User: A glutamate, flanked by other acidic side chains and lying beside a nonpolar patch, marks a site on a putative DNA-binding protein of the MmcQ/YjbR family from Actinomycetes. What suits this site in a 70-residue minibinder?

Target: MDETVITRIREICLRLPEALEKPFGGHTSPAFRVRNKLFVMTSEDGLSMTFKAGPGVQEALVSDAPEQFFVPPYVGSKGWVGARLDVPQDWAEIADLIEDSYRLIAPRRLGASIVRPAG

Starting binder: EKLDEEKFTPEQKELYKAFKKKGPMGANEFMALARKIIPDPRGYTPAYAIYRIFRRQAKEKEAAAKKKRQ

This is the structural model for those sequences.
Amino acid sequence: MDETVITRIREICLRLPEALEKPFGGHTSPAFRVRNKLFVMTSEDGLSMTFKAGPGVQEALVSDAPEQFFVPPYVGSKGWVGARLDVPQDWAEIADLIEDSYRLIAPRRLGASIVRPAG
Amino acid sequence: EKLDEEKFTPEQKELYKAFKKKGPMGANEFMALARKIIPDPRGYTPAYAIYRIFRRQAKEKEAAAKKKRQ
Repeated sequence: MDETVITRIREICLRLPEALEKPFGGHTSPAFRVRNKLFVMTSEDGLSMTFKAGPGVQEALVSDAPEQFFVPPYVGSKGWVGARLDVPQDWAEIADLIEDSYRLIAPRRLGASIVRPAG
Repeated sequence: EKLDEEKFTPEQKELYKAFKKKGPMGANEFMALARKIIPDPRGYTPAYAIYRIFRRQAKEKEAAAKKKRQ
């Protein structure tokens, strides 16, 4: 069950330019980086993931959908958002939020290169 | 979920009109636009809730159109 969700997160993250999987610190849970900077992390228990959000987005998501999103410890003060993986999620929305996190973290040139496929 | 656009505030109507004209935009871009249009920061979260519904509806339309071609 957790493996299916983790596989989905990997597919979303690793299709982004120069994205790679590299765990954070001494942890074993999947984490995803561009130019060695994290843009998505998963929790050790597999029940949540975190992503970077721009001004106002954390507050809006947590206020609108507290059953889906939360303020994570430590990085929450920097605008990161937690998403619960043990509840129903809109995976199109999650994918878009991951892409937004990537755009915030990646060098501007790489973030701008993300273009909707022609067909 | 159905949106009642007649109950939008004038700022929400302006924001939605701009969103539809520019086409797809992400959460960060939408919130930057909301900050330009909405004078009271307490209006940002309600505007974002509307944006989440619009974005979901747009994705559903794209998925339905793709299935119709197959």

Advisor: All structures and outcomes here come from a structural model, so they are plausible predictions that no measurement has checked. The binder meets the target through its second and third helices. Mutations are always in the binder, and each design is built on and compared with the running best, initially the starting sequence.

User: What do p.Pro24Val and p.Arg56Glu do?

Advisor: Loop residue Pro24 grazes target Arg116, and Arg56 in helix 3 grazes target Asp90. Predicted affinity falls. Val24 rests against Arg116, but binder Arg35 loses a hydrogen bond and binder Lys59 a salt bridge. A glutamate may be unwelcome near this acidic surface.

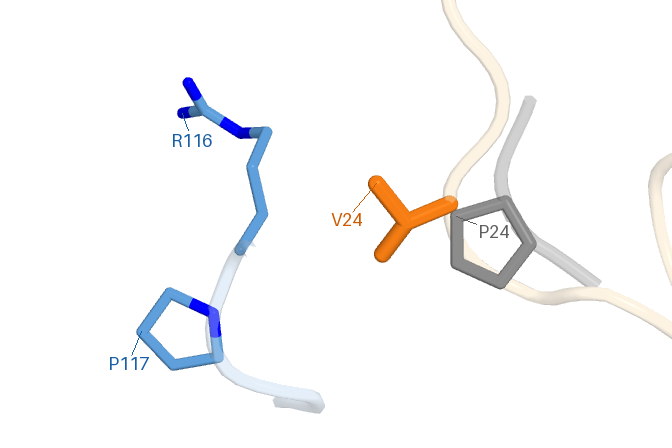
Mutation p.Pro24Val, old side chain gray and new orange, with target Arg116 and Pro117 in blue. The close-ups each come from a single predicted structure, whose polar contacts are dashed; the description keeps to bonds found in a majority of the models.

User: And p.Ala27Val with p.Arg35His?

Advisor: In helix 2, Ala27 touches target Val57 and hydrogen-bonds through its backbone to target Asp100, while Arg35 bonds to the backbone of target Pro55. The pair is predicted to be severely damaging. No reliable binding arrangement emerges, so contacts cannot explain why.

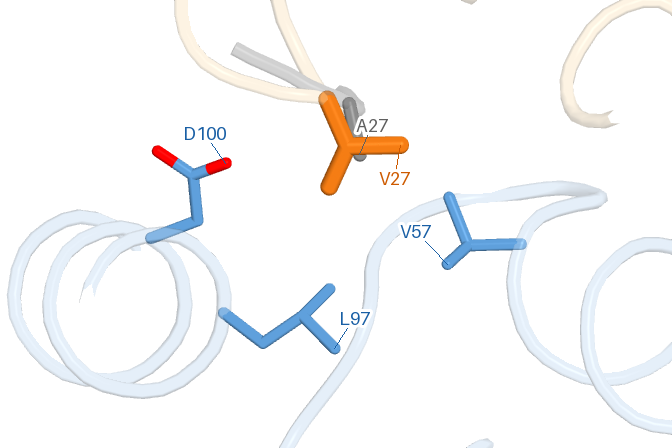
Mutation p.Ala27Val with target Val57, Leu97 and Asp100.

User: What about p.Tyr48Ser and p.Arg52Lys?

Advisor: In helix 3, Tyr48 lies against target Ala60 and Leu61, and Arg52 forms salt bridges with target Asp64 and Glu93. Predicted affinity falls steeply, and the binder cannot be placed with confidence. Lost nonpolar bulk and a shorter charged side chain may both contribute.

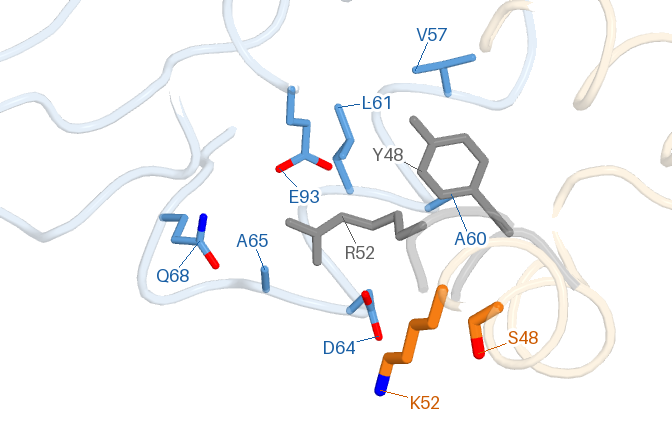
Mutations p.Tyr48Ser and p.Arg52Lys overlaid on the earlier pose, with target Ala60, Leu61, Asp64 and Glu93.

User: How about p.Asn28Gln with p.Arg52Asn?

Advisor: Asn28 in helix 2 hydrogen-bonds to the backbone of target Gly54, and Arg52 pairs with target Asp64 and Glu93. The modelled interface deteriorates badly, leaving the pose uncertain. Asparagine at 52 lacks the charge, and probably the reach, that those acids favor.

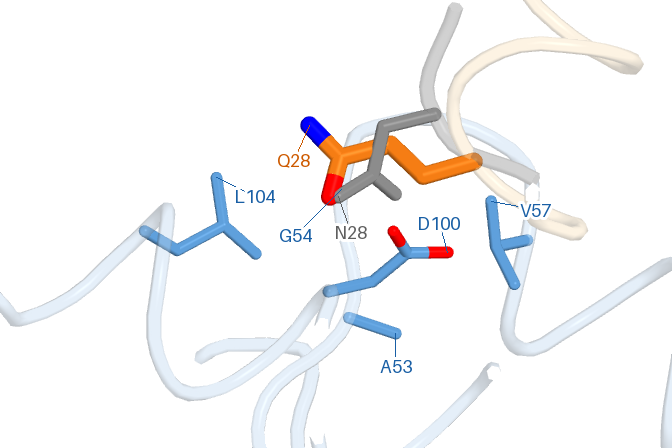
Mutation p.Asn28Gln with target Gly54, Asp100 and Leu104.

User: Suppose p.Arg35Ile, p.Arg52Lys and p.Lys59Met come together?

Advisor: Arg35 bonds to target Pro55, Arg52 bridges the same acids, and Lys59 in helix 3 pairs with target Asp96. The predicted effect is negative. Ile35 leans on Pro55, Lys52 keeps only the Asp64 bridge, and Met59 finds no lasting partner. Reduced charge pairing is a likely cause.

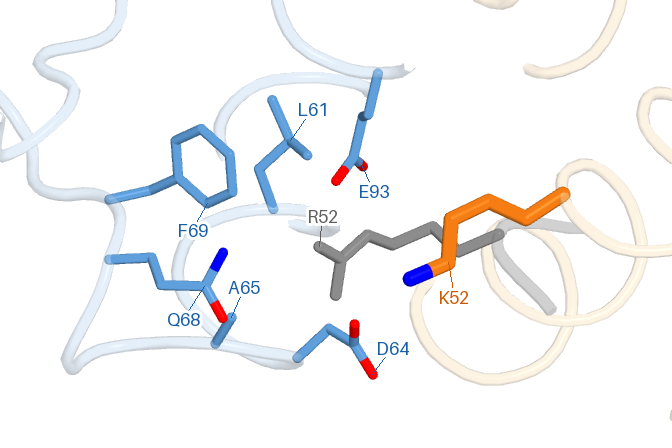
Mutation p.Arg52Lys with target Asp64 and Glu93.

User: What follows from p.Asn28Val and p.Arg52Pro?

Advisor: Asn28 supplies the bond to target Gly54, and Arg52 the bridges to target Asp64 and Glu93. Predicted affinity decreases sharply, with no dependable pose. Neither new side chain can make those bonds, and proline may also distort helix 3.

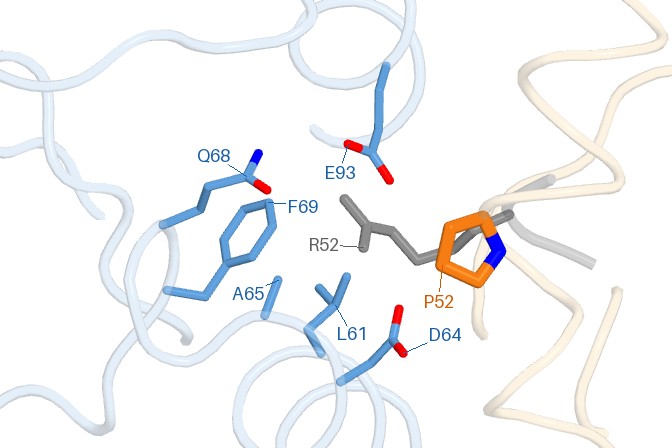
Mutation p.Arg52Pro overlaid on the earlier pose, with target Asp64 and Glu93.

User: And p.Lys59Arg alone?

Advisor: Lys59 has a salt bridge to target Asp96. Predicted affinity rises, and this design becomes the running best. Arg59 bridges target Asp90 as well as Asp96, and lies along target Ala92 and Glu93. Its longer reach and broad guanidinium group probably let it span neighboring acids.

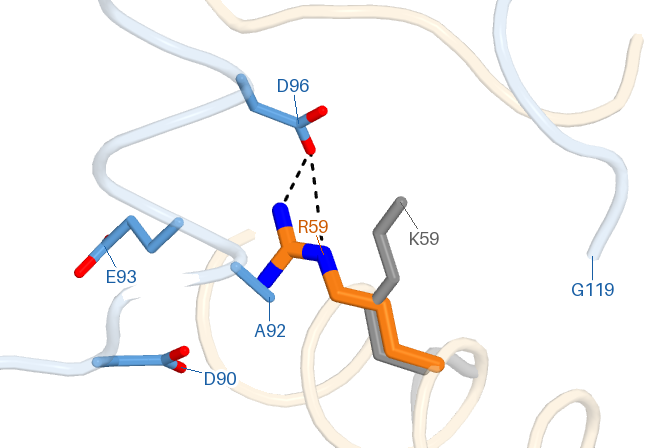
Mutation p.Lys59Arg with target Asp90, Ala92, Glu93 and Asp96.

User: What of p.Gly26Asn, p.Thr45Met and p.Arg56Lys?

Advisor: Loop residue Gly26 skims target Asp100 and Arg116, Thr45 in helix 3 touches target Ala60, and Arg56 grazes target Asp90. The set is predicted to be tolerated, but is not kept. Asn26 meets Asp100 and Met45 adds target Glu59, while binder Ala27 loses its contacts. Gains and losses may cancel.

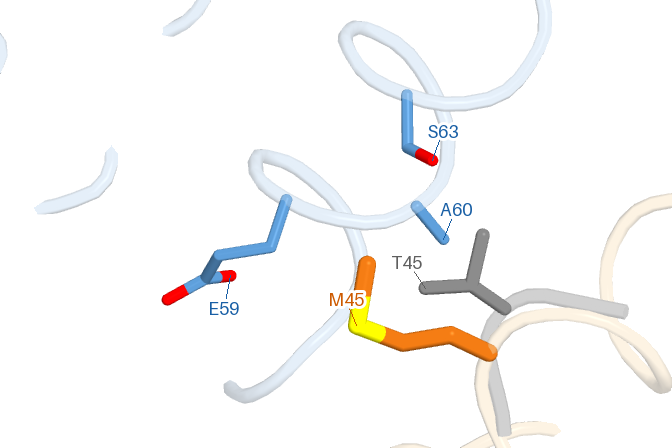
Mutation p.Thr45Met with target Glu59, Ala60 and Ser63.

User: What does p.Glu62Gln do?

Advisor: Glu62 in helix 3 only brushes target Ala118. Predicted affinity is essentially unchanged, and the running best stays. Gln62 remains peripheral, just reaching target Ala118 and Gly119.

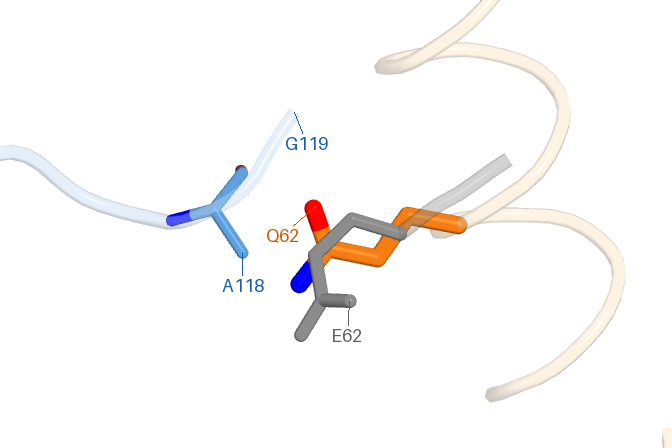
Mutation p.Glu62Gln with target Ala118 and Gly119.

User: And p.Arg52Lys by itself?

Advisor: Arg52 rests on target Leu61 while bridging Asp64 and Glu93. The mutation is predicted to be damaging. Lys52 holds only Asp64, which suggests that positive charge is not enough and that arginine's shape helps it engage both acids.

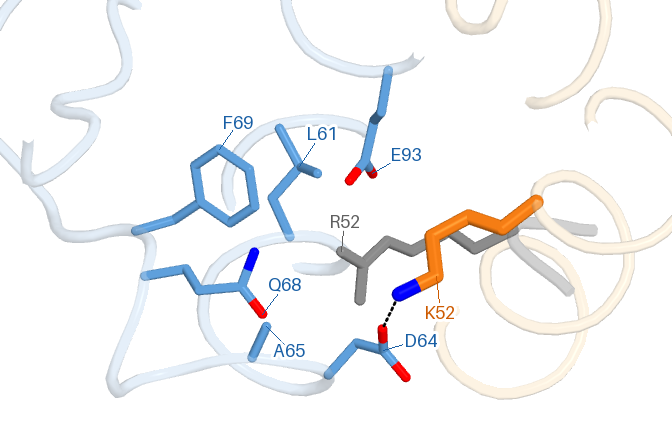
Mutation p.Arg52Lys with target Leu61, Asp64 and Glu93.

User: How do p.Gly23Pro, p.Pro24Gly and p.Tyr48Ile fare?

Advisor: In the loop, Gly23 has no stable contact, and Pro24 now touches target Arg116 and Ala118. Tyr48 covers target Ala60 and Leu61. The modelled interface improves, and all three are carried forward. Pro23 meets Ala118, the Gly24 backbone bonds to Arg116, and Ile48 keeps the tyrosine's partners and adds target Asp64. Binder Thr45 gains a hydrogen bond to target Ser63. Loop and helix may both sit better, though no single mutation can be credited.

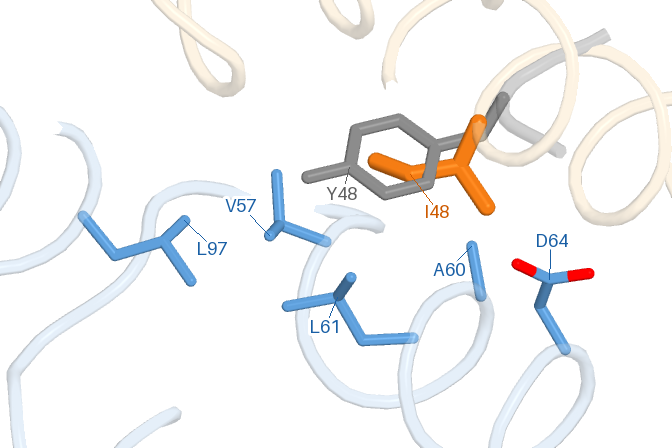
Mutation p.Tyr48Ile with target Ala60, Leu61 and Asp64.

User: What about p.Arg59Tyr?

Advisor: Arg59 bridges target Asp90 and Asp96 and touches target Ala92, Glu93 and Gly119. Predicted affinity decreases. Tyr59 still meets Ala92 and Gly119 but forms no salt bridge, so bulk apparently cannot replace charge here.

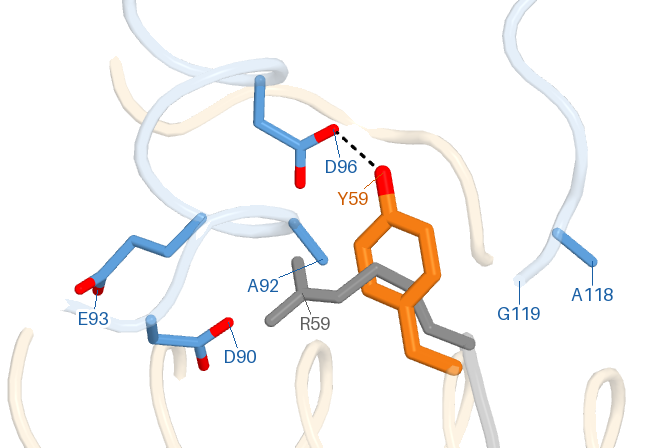
Mutation p.Arg59Tyr with target Asp90, Ala92, Asp96 and Gly119.

User: And p.Met31Ile?

Advisor: Met31 in helix 2 sits against target Val57. The predicted effect is negative. Ile31 adds target Gly56, but binder Thr45 loses target Ser63 and binder Asn28 loses target Leu104. The stiffer, branched side chain may nudge the binder away from those contacts.

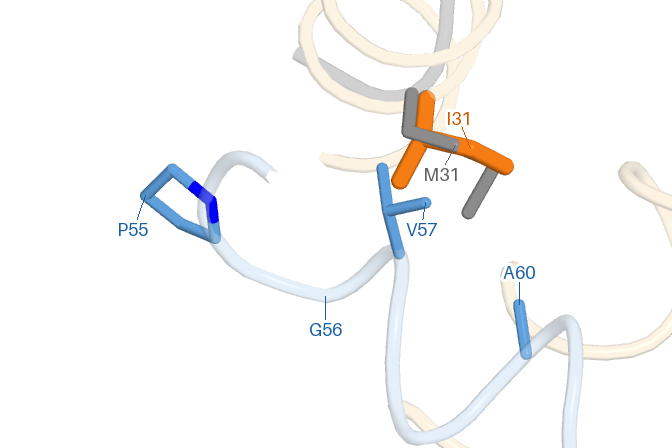
Mutation p.Met31Ile with target Gly56 and Val57.

User: What happens with p.Phe19Leu and p.Glu60Ala?

Advisor: Neither Phe19 in helix 1 nor Glu60 in helix 3 consistently touches the target. Predicted affinity increases, and both mutations join the running best. The new residues make no lasting contact either, so the interface does not explain the gain. An effect on the binder's own fold is possible.

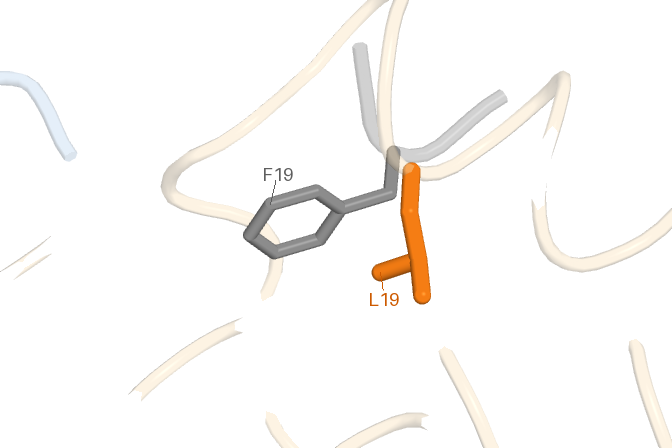
Mutation p.Phe19Leu, with no target residue near enough to draw.

User: How about p.Gly26Ala, p.Arg52Tyr and p.Arg55Pro?

Advisor: Gly26 skims target Asp100 and Arg116, and Arg52 bonds to target Asp64, Glu93 and Gln68. Arg55 in helix 3 pairs with target Asp96 and bonds to the backbone of target Gly119. The combination is predicted to be highly damaging. The binder takes a different pose, with Tyr52 on target Val57 and Ala26 and Pro55 unpartnered. Lost salt bridges and a proline within the helix are plausible causes.

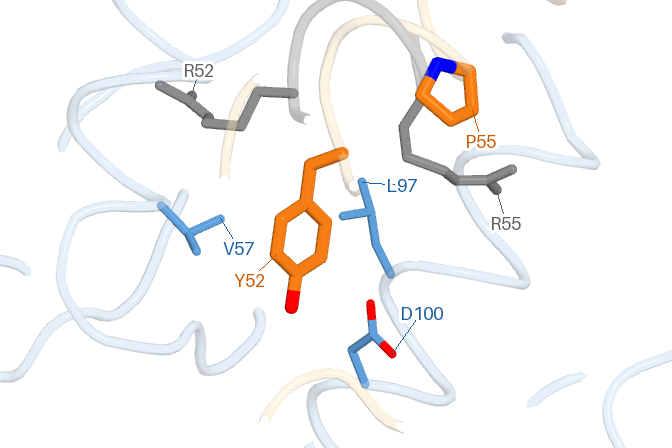
Mutations p.Arg52Tyr and p.Arg55Pro, with the earlier binder overlaid on this design's pose, beside target Val57, Leu97 and Asp100.

User: And p.Arg35Tyr with p.Ala58Ile?

Advisor: Arg35 rests on target Pro55, and Ala58 in helix 3 on target Gly119. The modelled interface deteriorates. Tyr35 keeps Pro55 and bonds to the backbone of target Gly56, while Ile58 merely brushes target Ala118. Isoleucine may fit poorly against the target's tail, but either mutation could be responsible.

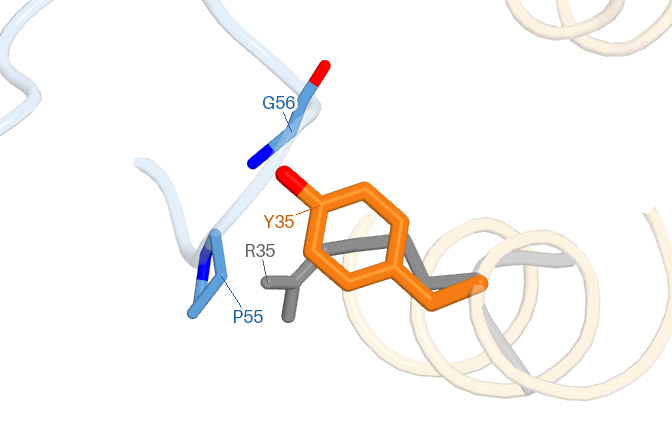
Mutation p.Arg35Tyr with target Pro55 and Gly56.

User: What does p.Ala27Phe do?

Advisor: The Ala27 backbone bonds to target Asp100. The mutation is predicted to be tolerated, and alanine stays in the running best. Phe27 retains the bond and reaches target Glu93 and Leu97, so there seems to be room for a ring but little reward.

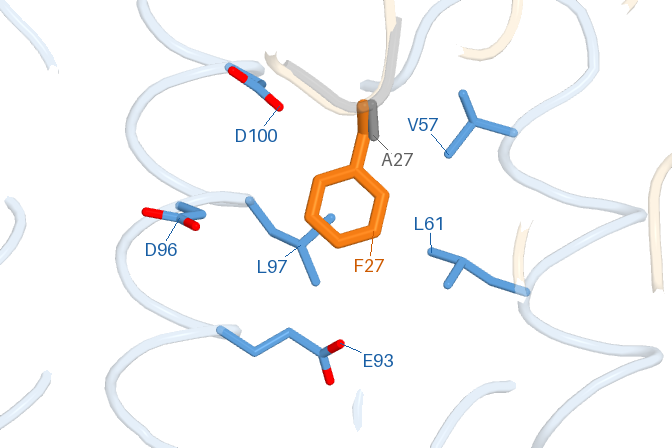
Mutation p.Ala27Phe with target Glu93, Leu97 and Asp100.

User: And p.Tyr44His?

Advisor: Tyr44 in helix 3 hardly reaches target Ala60. The predicted effect is about neutral, so tyrosine remains. His44 is equally marginal, which probably explains the indifference.

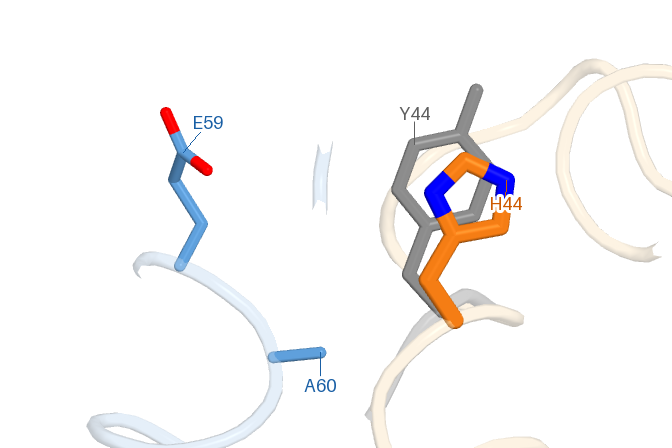
Mutation p.Tyr44His with target Glu59 and Ala60.

User: What about p.Met31Tyr and p.Glu62Arg?

Advisor: Met31 touches target Val57, and Glu62 target Pro117. Predicted affinity falls greatly. Tyr31 spreads over target Pro55, Gly56, Val57 and Ala60, bonding to the Gly56 backbone, and Arg62 adds target Gly119. However, binder Arg35 loses Pro55 and binder Ile48 loses target Leu61. The ring may displace useful packing, though its effect is not isolated.

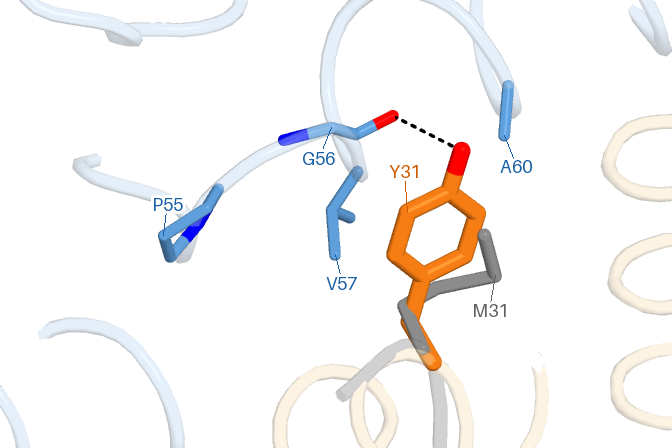
Mutation p.Met31Tyr with target Pro55, Gly56, Val57 and Ala60.

User: Which design is best overall, and what does this target want?

Advisor: The best carries p.Phe19Leu, p.Gly23Pro, p.Pro24Gly, p.Tyr48Ile, p.Lys59Arg and p.Glu60Ala. It is predicted to be far better than the start, with a confidently modelled interface.

Its sequence: EKLDEEKFTPEQKELYKALKKKPGMGANEFMALARKIIPDPRGYTPAIAIYRIFRRQARAKEAAAKKKRQ

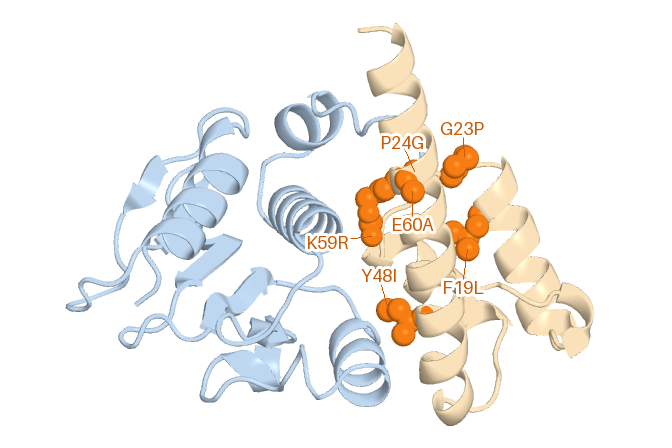
The whole complex, target pale blue and binder pale orange, with side chains that differ from the start as orange spheres.

The predictions favor arginines along binder helix 3 facing the target's acids: Arg52 to Asp64 and Glu93, and Arg59 to Asp90 and Asp96. Lysine does less well at both. Binder Arg55 and Arg56 add salt bridges, though neither is varied alone.

Beside these charges, they favor moderate nonpolar side chains, with binder Met31 on target Val57 and binder Ile48 on target Ala60 and Leu61. Ile48 shares its credit with the binder's Pro23 and Gly24. Hydrogen bonds from binder Asn28, Thr45 and the Ala27 backbone reach target Gly54, Ser63 and Asp100, respectively.

They argue against removing positive charge at binder positions 52 and 59, and against isoleucine at 31. With less certainty, since these come in combinations, they also disfavor tyrosine at 31, serine at 48, replacing Arg35, and proline at 52 or 55.